Reading a minibinder interface on 6-phosphogluconolactonase

The surface this binder covers is a patch of helices and loops on 6-phosphogluconolactonase from an Acidobacteriota bacterium. It mixes greasy side chains, charged ones and exposed backbone. The binder has 94 residues in three helices.

Target sequence: MSVPWHRYADPRQAAEATAKHILSLIEEAMASSAQATLAVSGGSSPRAMFEFFAKTQFPWERVELFWVDERAVAPTDPQSNYKLANDTWLEPGSFPRRNIHRIAAELPPGTAAVMYAEEIRAYFKLADGEMPRFDVIHRGMGPDCHTASLFPGEPLLDDREGLAAAVWVEKMNQWRITLLPGVLLAARNTVMLVTGGDKARPVHDALLGPYDVKRCPAQIGSRDGQPVTWFLDAAAAAEMDRC

Starting binder: MSEEDELFEELEKEAKVAKKAREFVAEYLEEFLSEEDYEKQMKLIKEIIKKFVEKYGEEFDEHDFKRFALRAIKDLSAELVAKYEESERRRRRR

Here is the predicted structure of the unmutated complex.
């Protein structure tokens, strides 16, 4: 069993280690390409990662930034994944505005999803049926093993051909726009950042349990034979030592 | 010509196309945003992009034009949302 994973003393240390790893992967991508592509998730776990990016002198002009998912709210709304990254990283770190590919989640959700998919197709210059290959996709995982806005049992988990979709998230009573499984699977590198004790059991199940993405969507692109690394705090890793 | 001059020239060329895309898209934005039917709204997006590519397509490849047009739609839509939110704050103060 050889999925790479690392344990850190607390959430901030896990997030900063994640940031360093992402930057090293981006540097590798930039060795053979003028631009590197990064997609990020939101939530409380990546805040310290974004703060780390904001303090890092890095050739951000060579980084094209996308999102894994977004809440169907205005980009100024406190719930926006874009707003989190903007306030903690993009504005204070002077990230180039032309390299930001935010989801237009203030539009009707279906429209936002199709526009985002078309923006991705245009940026990557995709042929029909071709998947975009992000250099790095950063993701988290919920206590129910969801990732992006892909939840257990949802029909979208079977969509290997689409790039993005609108989804009604029953638990949250809100629309979201999410990248789809084909995009997550195609990533050149996947970086999982998961913190908190409510994640201990689902982390154990995601890494060591049976492969079943209908039950654990976080397994998409993140298991054996996939280009992935997991970054955990001590609380999230608490069950990894159990036989 | 130096590598620095070439980069500067490319950035100016992209800025010019982005400005053209914004001006072009602005002519259709009211129609696009007033459309409530998802399928019709998406058809309008496709038509806007097609017309933009037809008008300026000899200067840039088709994917770059699509990207600039989609960005223009997104940016102008965001500006309208921001103006609405500012207007709502003023109304609530009254």
């Amino acid at each position: 069993m050889s999925v790479p994973w690392h344990r850190y003393a607390d959430p901030r240390q896990a997030a900063e280690a994640t940031a360093k790893h992402i930057l090293s992967l981006i540097e590798e991508a930039m060795a053979s390409s003028a631009q590197a592509t990064l997609a990020v998730s939101g939530g409380s776990s990546p805040r310290a990662m974004f703060e780390f990016f904001a303090k890092t002198q890095f050739p951000w002009e060579r980084v094209e930034l996308f999102w894994v998912d977004e809440r169907a709210v205005a980009p100024t709304d406190p719930q926006s994944n874009y707003k989190l990254a903007n306030d903690t990283w993009l504005e204070p770190g002077s990230f180039p505005r032309r390299n930001i590919h935010r989801i237009a989640a203030e539009l009707p959700p279906g429209t936002a999803a199709v526009m985002y998919a078309e923006e991705i197709r245009a940026y990557f210059k995709l042929a029909d049926g071709e998947m975009p290959r992000f250099d790095v996709i950063h993701r988290g995982m919920g206590p129910d093993c969801h990732t992006a806005s892909l939840f257990p049992g949802e029909p979208l988990l079977d969509d290997r051909e689409g790039l993005a979709a609108a989804v009604w998230v029953e638990k949250m009573n809100q629309w979201r726009i999410t990248l789809l499984p084909g995009v997550l699977l195609a990533a050149r590198n996947t970086v999982m950042l998961v913190t908190g004790g409510d994640k201990a059991r689902p982390v154990h199940d995601a890494l060591l349990g049976p492969y079943d993405v209908k039950r654990c969507p976080a397994q998409i692109g993140s298991r054996d034979g996939q280009p992935v690394t997991w970054f955990l705090d001590a609380a999230a890793a608490a069950e990894m030592d159990r036989c | 010509m130096s590598e620095e001059d070439e980069l500067f020239e490319e950035l100016e060329k992209e800025a010019k196309v982005a400005k053209k895309a914004r001006e072009f898209v602005a002519e259709y934005l009211e129609e696009f945003l007033s459309e409530e039917d998802y399928e019709k709204q998406m058809k309008l997006i496709k038509e806007i992009i097609k017309k933009f590519v037809e008008k300026y397509g000899e200067e840039f490849d088709e994917h770059d034009f699509k990207r600039f047009a989609l960005r223009a739609i997104k940016d102008l839509s965001a500006e309208l949302v921001a103006k609405y939110e500012e207007s709502e704050r003023r109304r609530r103060r009254r």

Nothing here is measured: the structures are computed, and the effect of each change is inferred from how a model rates the interface. Each candidate is built on the working design, the best so far, and compared with it. Substituted residues always belong to the binder, and the residues they touch belong to the target.

The first candidate changes Leu33 to Ala and Arg71 to Val. Leu33 grazes the target's Leu107, while Arg71 hydrogen-bonds to the backbone of Arg98 and Ile100. What happens to binding?

Prediction: Decline. Ala33 has no stable partner, and Val71 only brushes Glu119. Valine's side chain cannot donate hydrogen bonds, a likely cost, though Ala33 may share the blame.

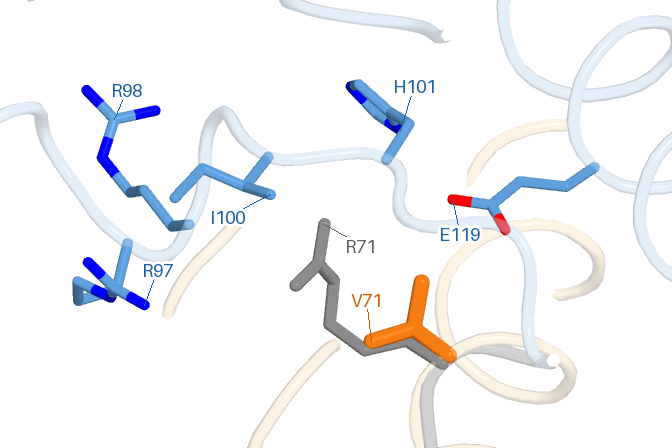
Arg71 to Val, with the old side chain gray, the new one orange, and target residues including Arg98, Ile100 and Glu119 blue. Each close-up shows one of several predicted models, with close polar atoms joined by dashes; some don't hold up in repeat predictions, and the text doesn't count them.

Now take Arg67 to Ser with Lys74 to Met. Arg67 rests on Tyr123. Lys74 lies against Arg102 and Ala104, hydrogen-bonds to the Arg102 backbone and forms a salt bridge with Glu119. Does this sacrifice binding strength?

Prediction: Yes, a great deal. Ser67 scarcely reaches the target. Met74 keeps the packing and a backbone hydrogen bond but loses the salt bridge. Both the shorter reach and the missing charge could matter.

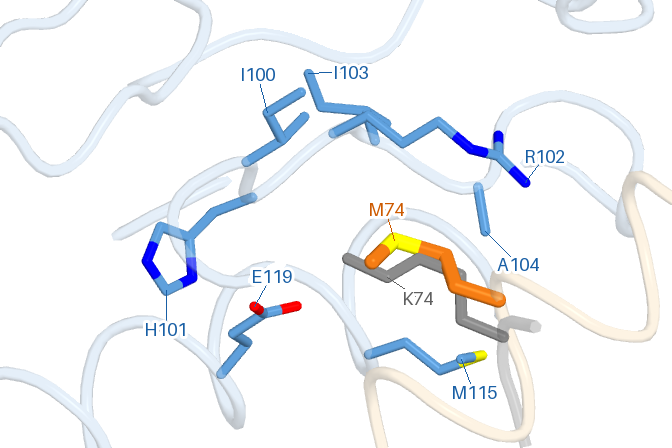
Lys74 to Met beside the target's Arg102, Ala104 and Glu119.

Consider Leu11 to Arg with Tyr38 to Trp. Leu11 brushes Arg98, and Tyr38 covers Gly110, Thr111 and Val114. Would you say these substitutions tend to improve or spoil binding?

Prediction: They tend to improve it, and both enter the working design. Arg11 lies against Arg98 despite their like charges, Trp38 sits on Gly110, and the binder's Gln41 gains Pro108. A broad ring may suit the surface left open by glycine, but neither substitution can be credited alone.

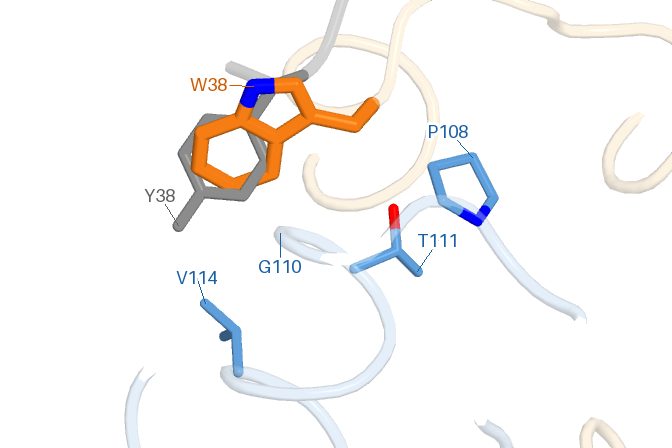
Tyr38 to Trp near the target's Pro108, Gly110, Thr111 and Val114.

The next candidate pairs Arg67 to Ser with Arg71 to Asn. Arg67 leans on Tyr123, and Arg71 now hydrogen-bonds to the backbone of Arg97, Arg98 and Ile100. How would you rate the pair: helps, hurts or neutral?

Prediction: Hurts. Both new side chains make only glancing contact. Asparagine can donate hydrogen bonds, but it is probably too short to reach the backbone that arginine holds.

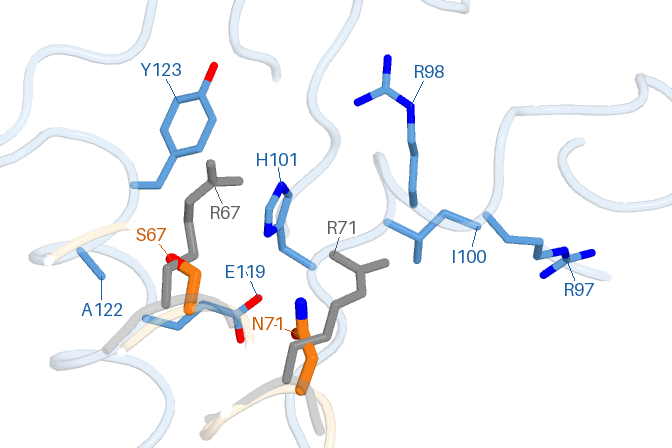
Arg71 to Asn and Arg67 to Ser, with the target's Arg98, Ile100, Glu119 and Tyr123.

Try Gln41 to Phe with Arg71 to Trp. Gln41 touches Pro108 and hydrogen-bonds to Thr111, while Arg71 holds the same stretch of backbone. What is your verdict?

Prediction: Strongly detrimental. The model cannot place the binder with confidence, so its new contacts are unknown. Trading two flexible hydrogen-bonding side chains for bulky rings plausibly removes anchors and crowds the interface.

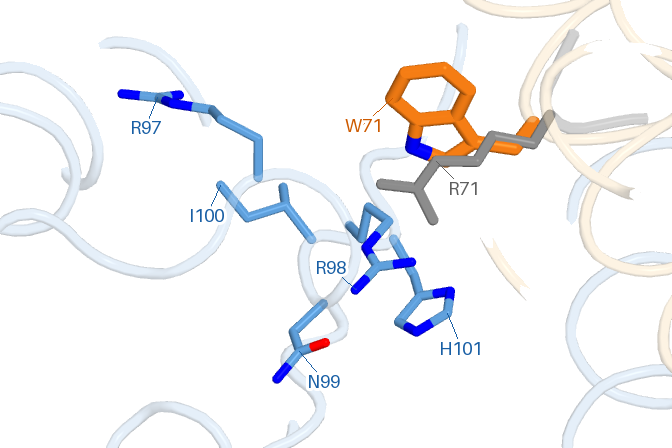
Arg71 to Trp by the target's Arg97, Arg98 and Ile100.

Next come Glu3 to Phe and Met42 to Ala. Glu3, in the first helix, has no stable partner. Met42, in the second, touches Thr111, Val114 and Met115. What verdict describes the effect on binding?

Prediction: Improvement. Both are carried forward. Phe3 settles against Ser32, Ser33, Ala34 and Arg62, and the binder's Leu7 gains Glu61. Ala42 keeps only Val114. The ring appears to extend the interface onto a new patch, although the smaller Ala42 may also ease the fit.

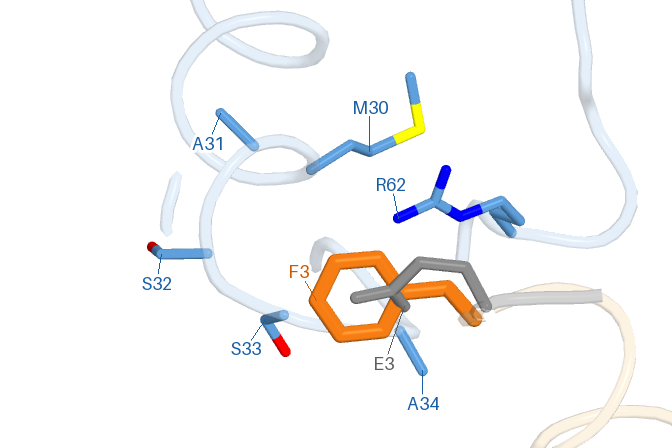
Glu3 to Phe at the target's Ser32, Ser33, Ala34 and Arg62.

Suppose we change Phe3 to Asn and Trp38 to Tyr. Phe3 occupies that patch, and Trp38 sits on Gly110. Is binding strength sacrificed?

Prediction: Yes, it falls. Tyr38 still touches Gly110, but Asn3 makes no lasting contact and the binder's Leu7 loses Glu61. Vacating the patch is the more visible explanation, though the smaller ring at 38 may contribute.

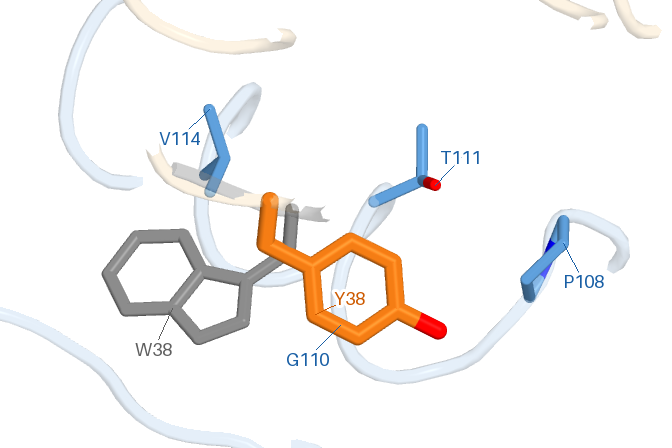
Trp38 to Tyr near the target's Gly110 and Thr111, with the old binder laid onto the new pose.

Another candidate carries Arg67 to Tyr and Lys74 to Asp. Arg67 rests on Tyr123, and Lys74 engages Arg102, Ala104 and Glu119. Do you expect this to improve binding or spoil it?

Prediction: It spoils it badly. Tyr67 lands on Pro75 and Asp74 on Glu106, while the binder's Arg11 leaves Arg98, suggesting a shifted pose. An acid in lysine's place would face Glu119, and that repulsion may help push the helix away.

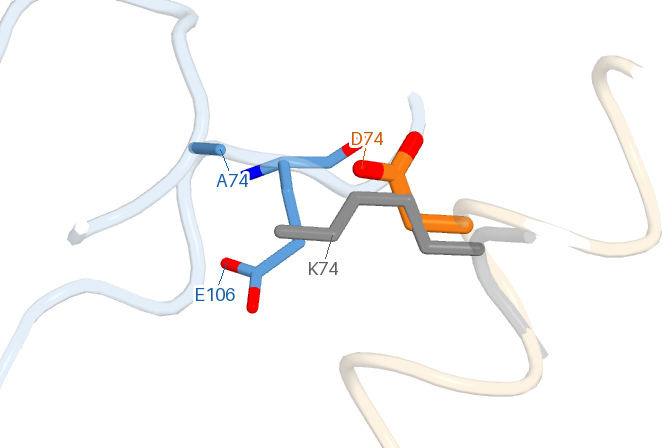
Lys74 to Asp with the target's Ala74 and Glu106, the old binder laid onto the new pose.

Now look at Ala42 to Gln with His63 to Gln. Ala42 touches Val114, and His63 touches Lys125. Does the pair help, hurt or make no difference?

Prediction: Roughly neutral, so the working design stands. Gln42 adds Thr111 and a hydrogen bond to the Gly110 backbone, and Gln63 meets Ala122 and Lys125. The added contacts bring no clear gain, perhaps because burying polar groups costs about what it returns.

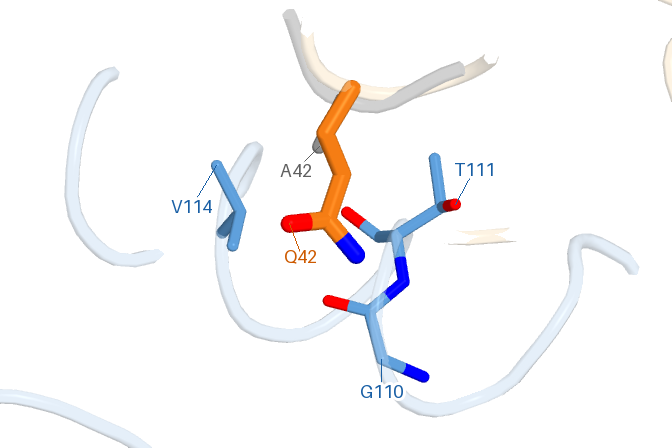
Ala42 to Gln beside the target's Gly110, Thr111 and Val114.

Take Arg11 to Leu with Trp38 to Tyr, restoring two starting residues. In this model Arg11 lies along Arg98, hydrogen-bonds to Asn99 and forms a salt bridge with Glu64. Trp38 covers Gly110. And the verdict?

Prediction: Detrimental. Leu11 merely grazes Arg98, while Tyr38 keeps Gly110. Arginine's polar contacts may have offset its nearness to another positive charge. This supports the earlier pair without separating its members.

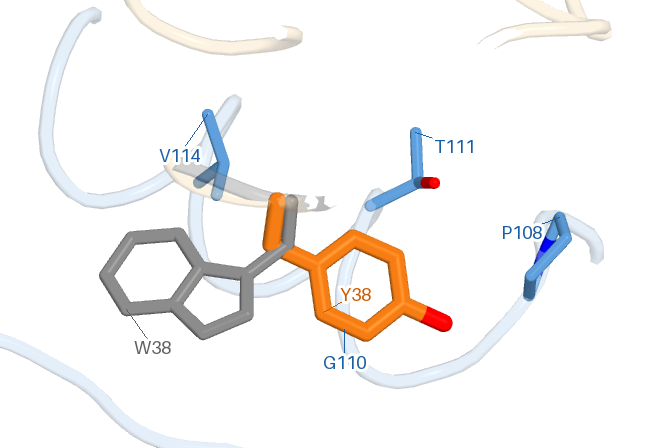
Trp38 to Tyr by the target's Pro108, Gly110 and Val114, with the old binder laid onto the new pose.

Consider Phe3 to Tyr with Ala78 to Phe. Phe3 spans Ser32 to Ala34 and Arg62, whereas Ala78 hardly reaches Arg102 and Glu106. What is the effect on binding?

Prediction: Negligible. Neither is kept. Tyr3 holds most of the patch, and Phe78 meets Pro75 and Glu106. Either aromatic ring seems acceptable at position 3, and the bulk at 78 shows no evident benefit.

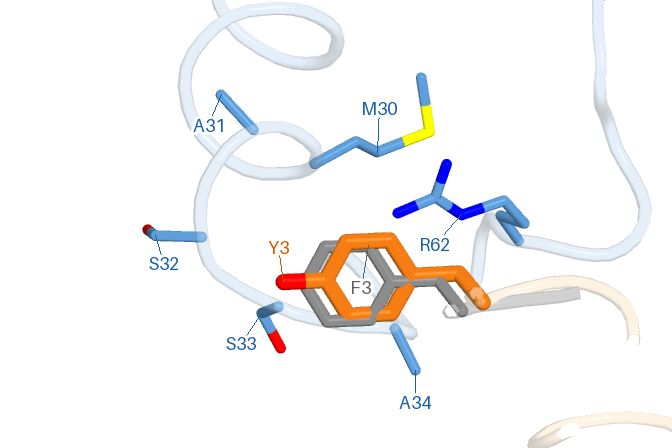
Phe3 to Tyr against the target's Ser33, Ala34 and Arg62.

Next are Ile45 to Met and Val81 to Ile. Ile45 rests on Met115, and Val81 has no regular contact. Does the pair cost binding strength?

Prediction: No, strength improves, and both join the working design. Met45 reaches Val114 as well as Met115, while Ile81 brushes Glu106 and Leu107. Flexible methionine may fit this greasy helix face better than branched isoleucine, though its share of the gain is unknown.

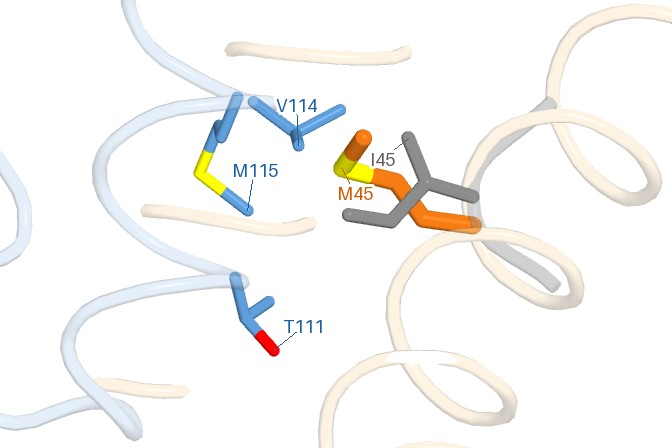
Ile45 to Met over the target's Val114 and Met115.

Now try Lys74 to Arg with Arg93 to Trp. Lys74 touches Ala104 and Met115 and bonds to Glu119 and the Arg102 backbone. Arg93 has no stable partner. Will binding tend to improve or suffer?

Prediction: It seems to do neither, and the working design stays. Arg74 keeps the backbone hydrogen bond but not the salt bridge, and Trp93 finds no partner. A long, positive hydrogen-bond donor may therefore matter more here than the salt bridge itself.

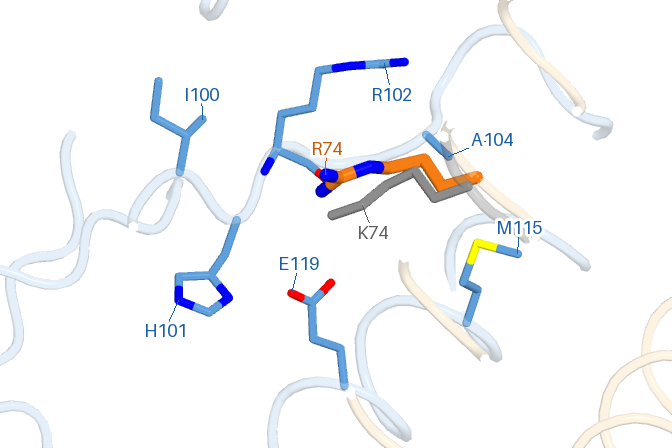
Lys74 to Arg among the target's Arg102, Ala104 and Glu119.

This candidate combines Arg11 to Leu and Ala42 to Met. Arg11 lies against Arg98, and Ala42 against Val114. Would you rate it helpful, harmful or neutral?

Prediction: Harmful. Both positions keep their partners, and Leu11 even removes a like-charge pairing, so the local contacts do not explain the drop. The binder's Phe3 loses Ser33 and Arg62, hinting that the first helix sits less well.

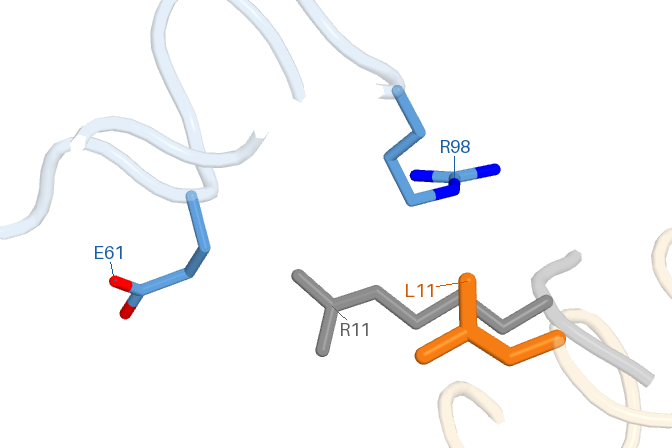
Arg11 to Leu near the target's Glu61 and Arg98.

Consider Leu7 to Ile with Lys46 to His. Leu7 touches Gln35, Glu61 and Arg62, and Lys46 leans on Glu118. What verdict would you give?

Prediction: About neutral, so neither is adopted. Ile7 meets Ala34 and Arg62, and His46 stays on Glu118. Both sites appear to tolerate a side chain of similar size.

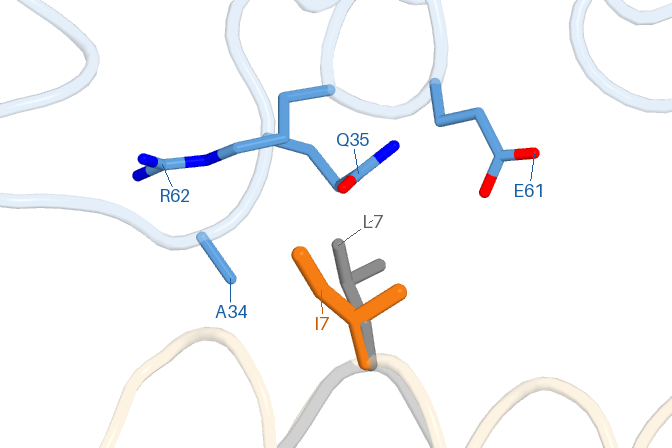
Leu7 to Ile with the target's Ala34, Gln35, Glu61 and Arg62.

The best design overall carries Glu3 to Phe, Leu11 to Arg, Tyr38 to Trp, Met42 to Ala, Ile45 to Met and Val81 to Ile. It is predicted to bind far better than the starting binder, and its interface is modelled with confidence.

Final binder: MSFEDELFEEREKEAKVAKKAREFVAEYLEEFLSEEDWEKQAKLMKEIIKKFVEKYGEEFDEHDFKRFALRAIKDLSAELIAKYEESERRRRRR

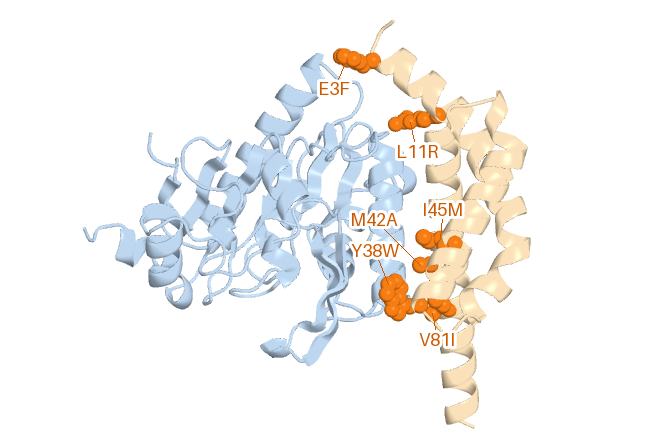
The whole final complex, with the target pale blue, the binder pale orange and the side chains that differ from the start as orange spheres.

What does this target want? On the binder's first helix, the predictions favor an aromatic ring at position 3 against the target's Ser33, Ala34 and Arg62, and Arg over Leu at 11. On the second, they favor Trp38 over the target's Gly110, Gln41 bonded to Thr111, Ala or Gln at 42, and Met45 across Val114 and Met115. On the third, they favor long, positive side chains: Arg67 on the target's Tyr123, Arg71 reaching the backbone of Arg98 and Ile100, and Lys or Arg at 74 reaching that of Arg102.

Every substitution was tested in a pair, so these preferences are inferences. The clearest thing to avoid is giving up those long, positive side chains, since every candidate that does so at 67, 71 or 74 is predicted to bind worse.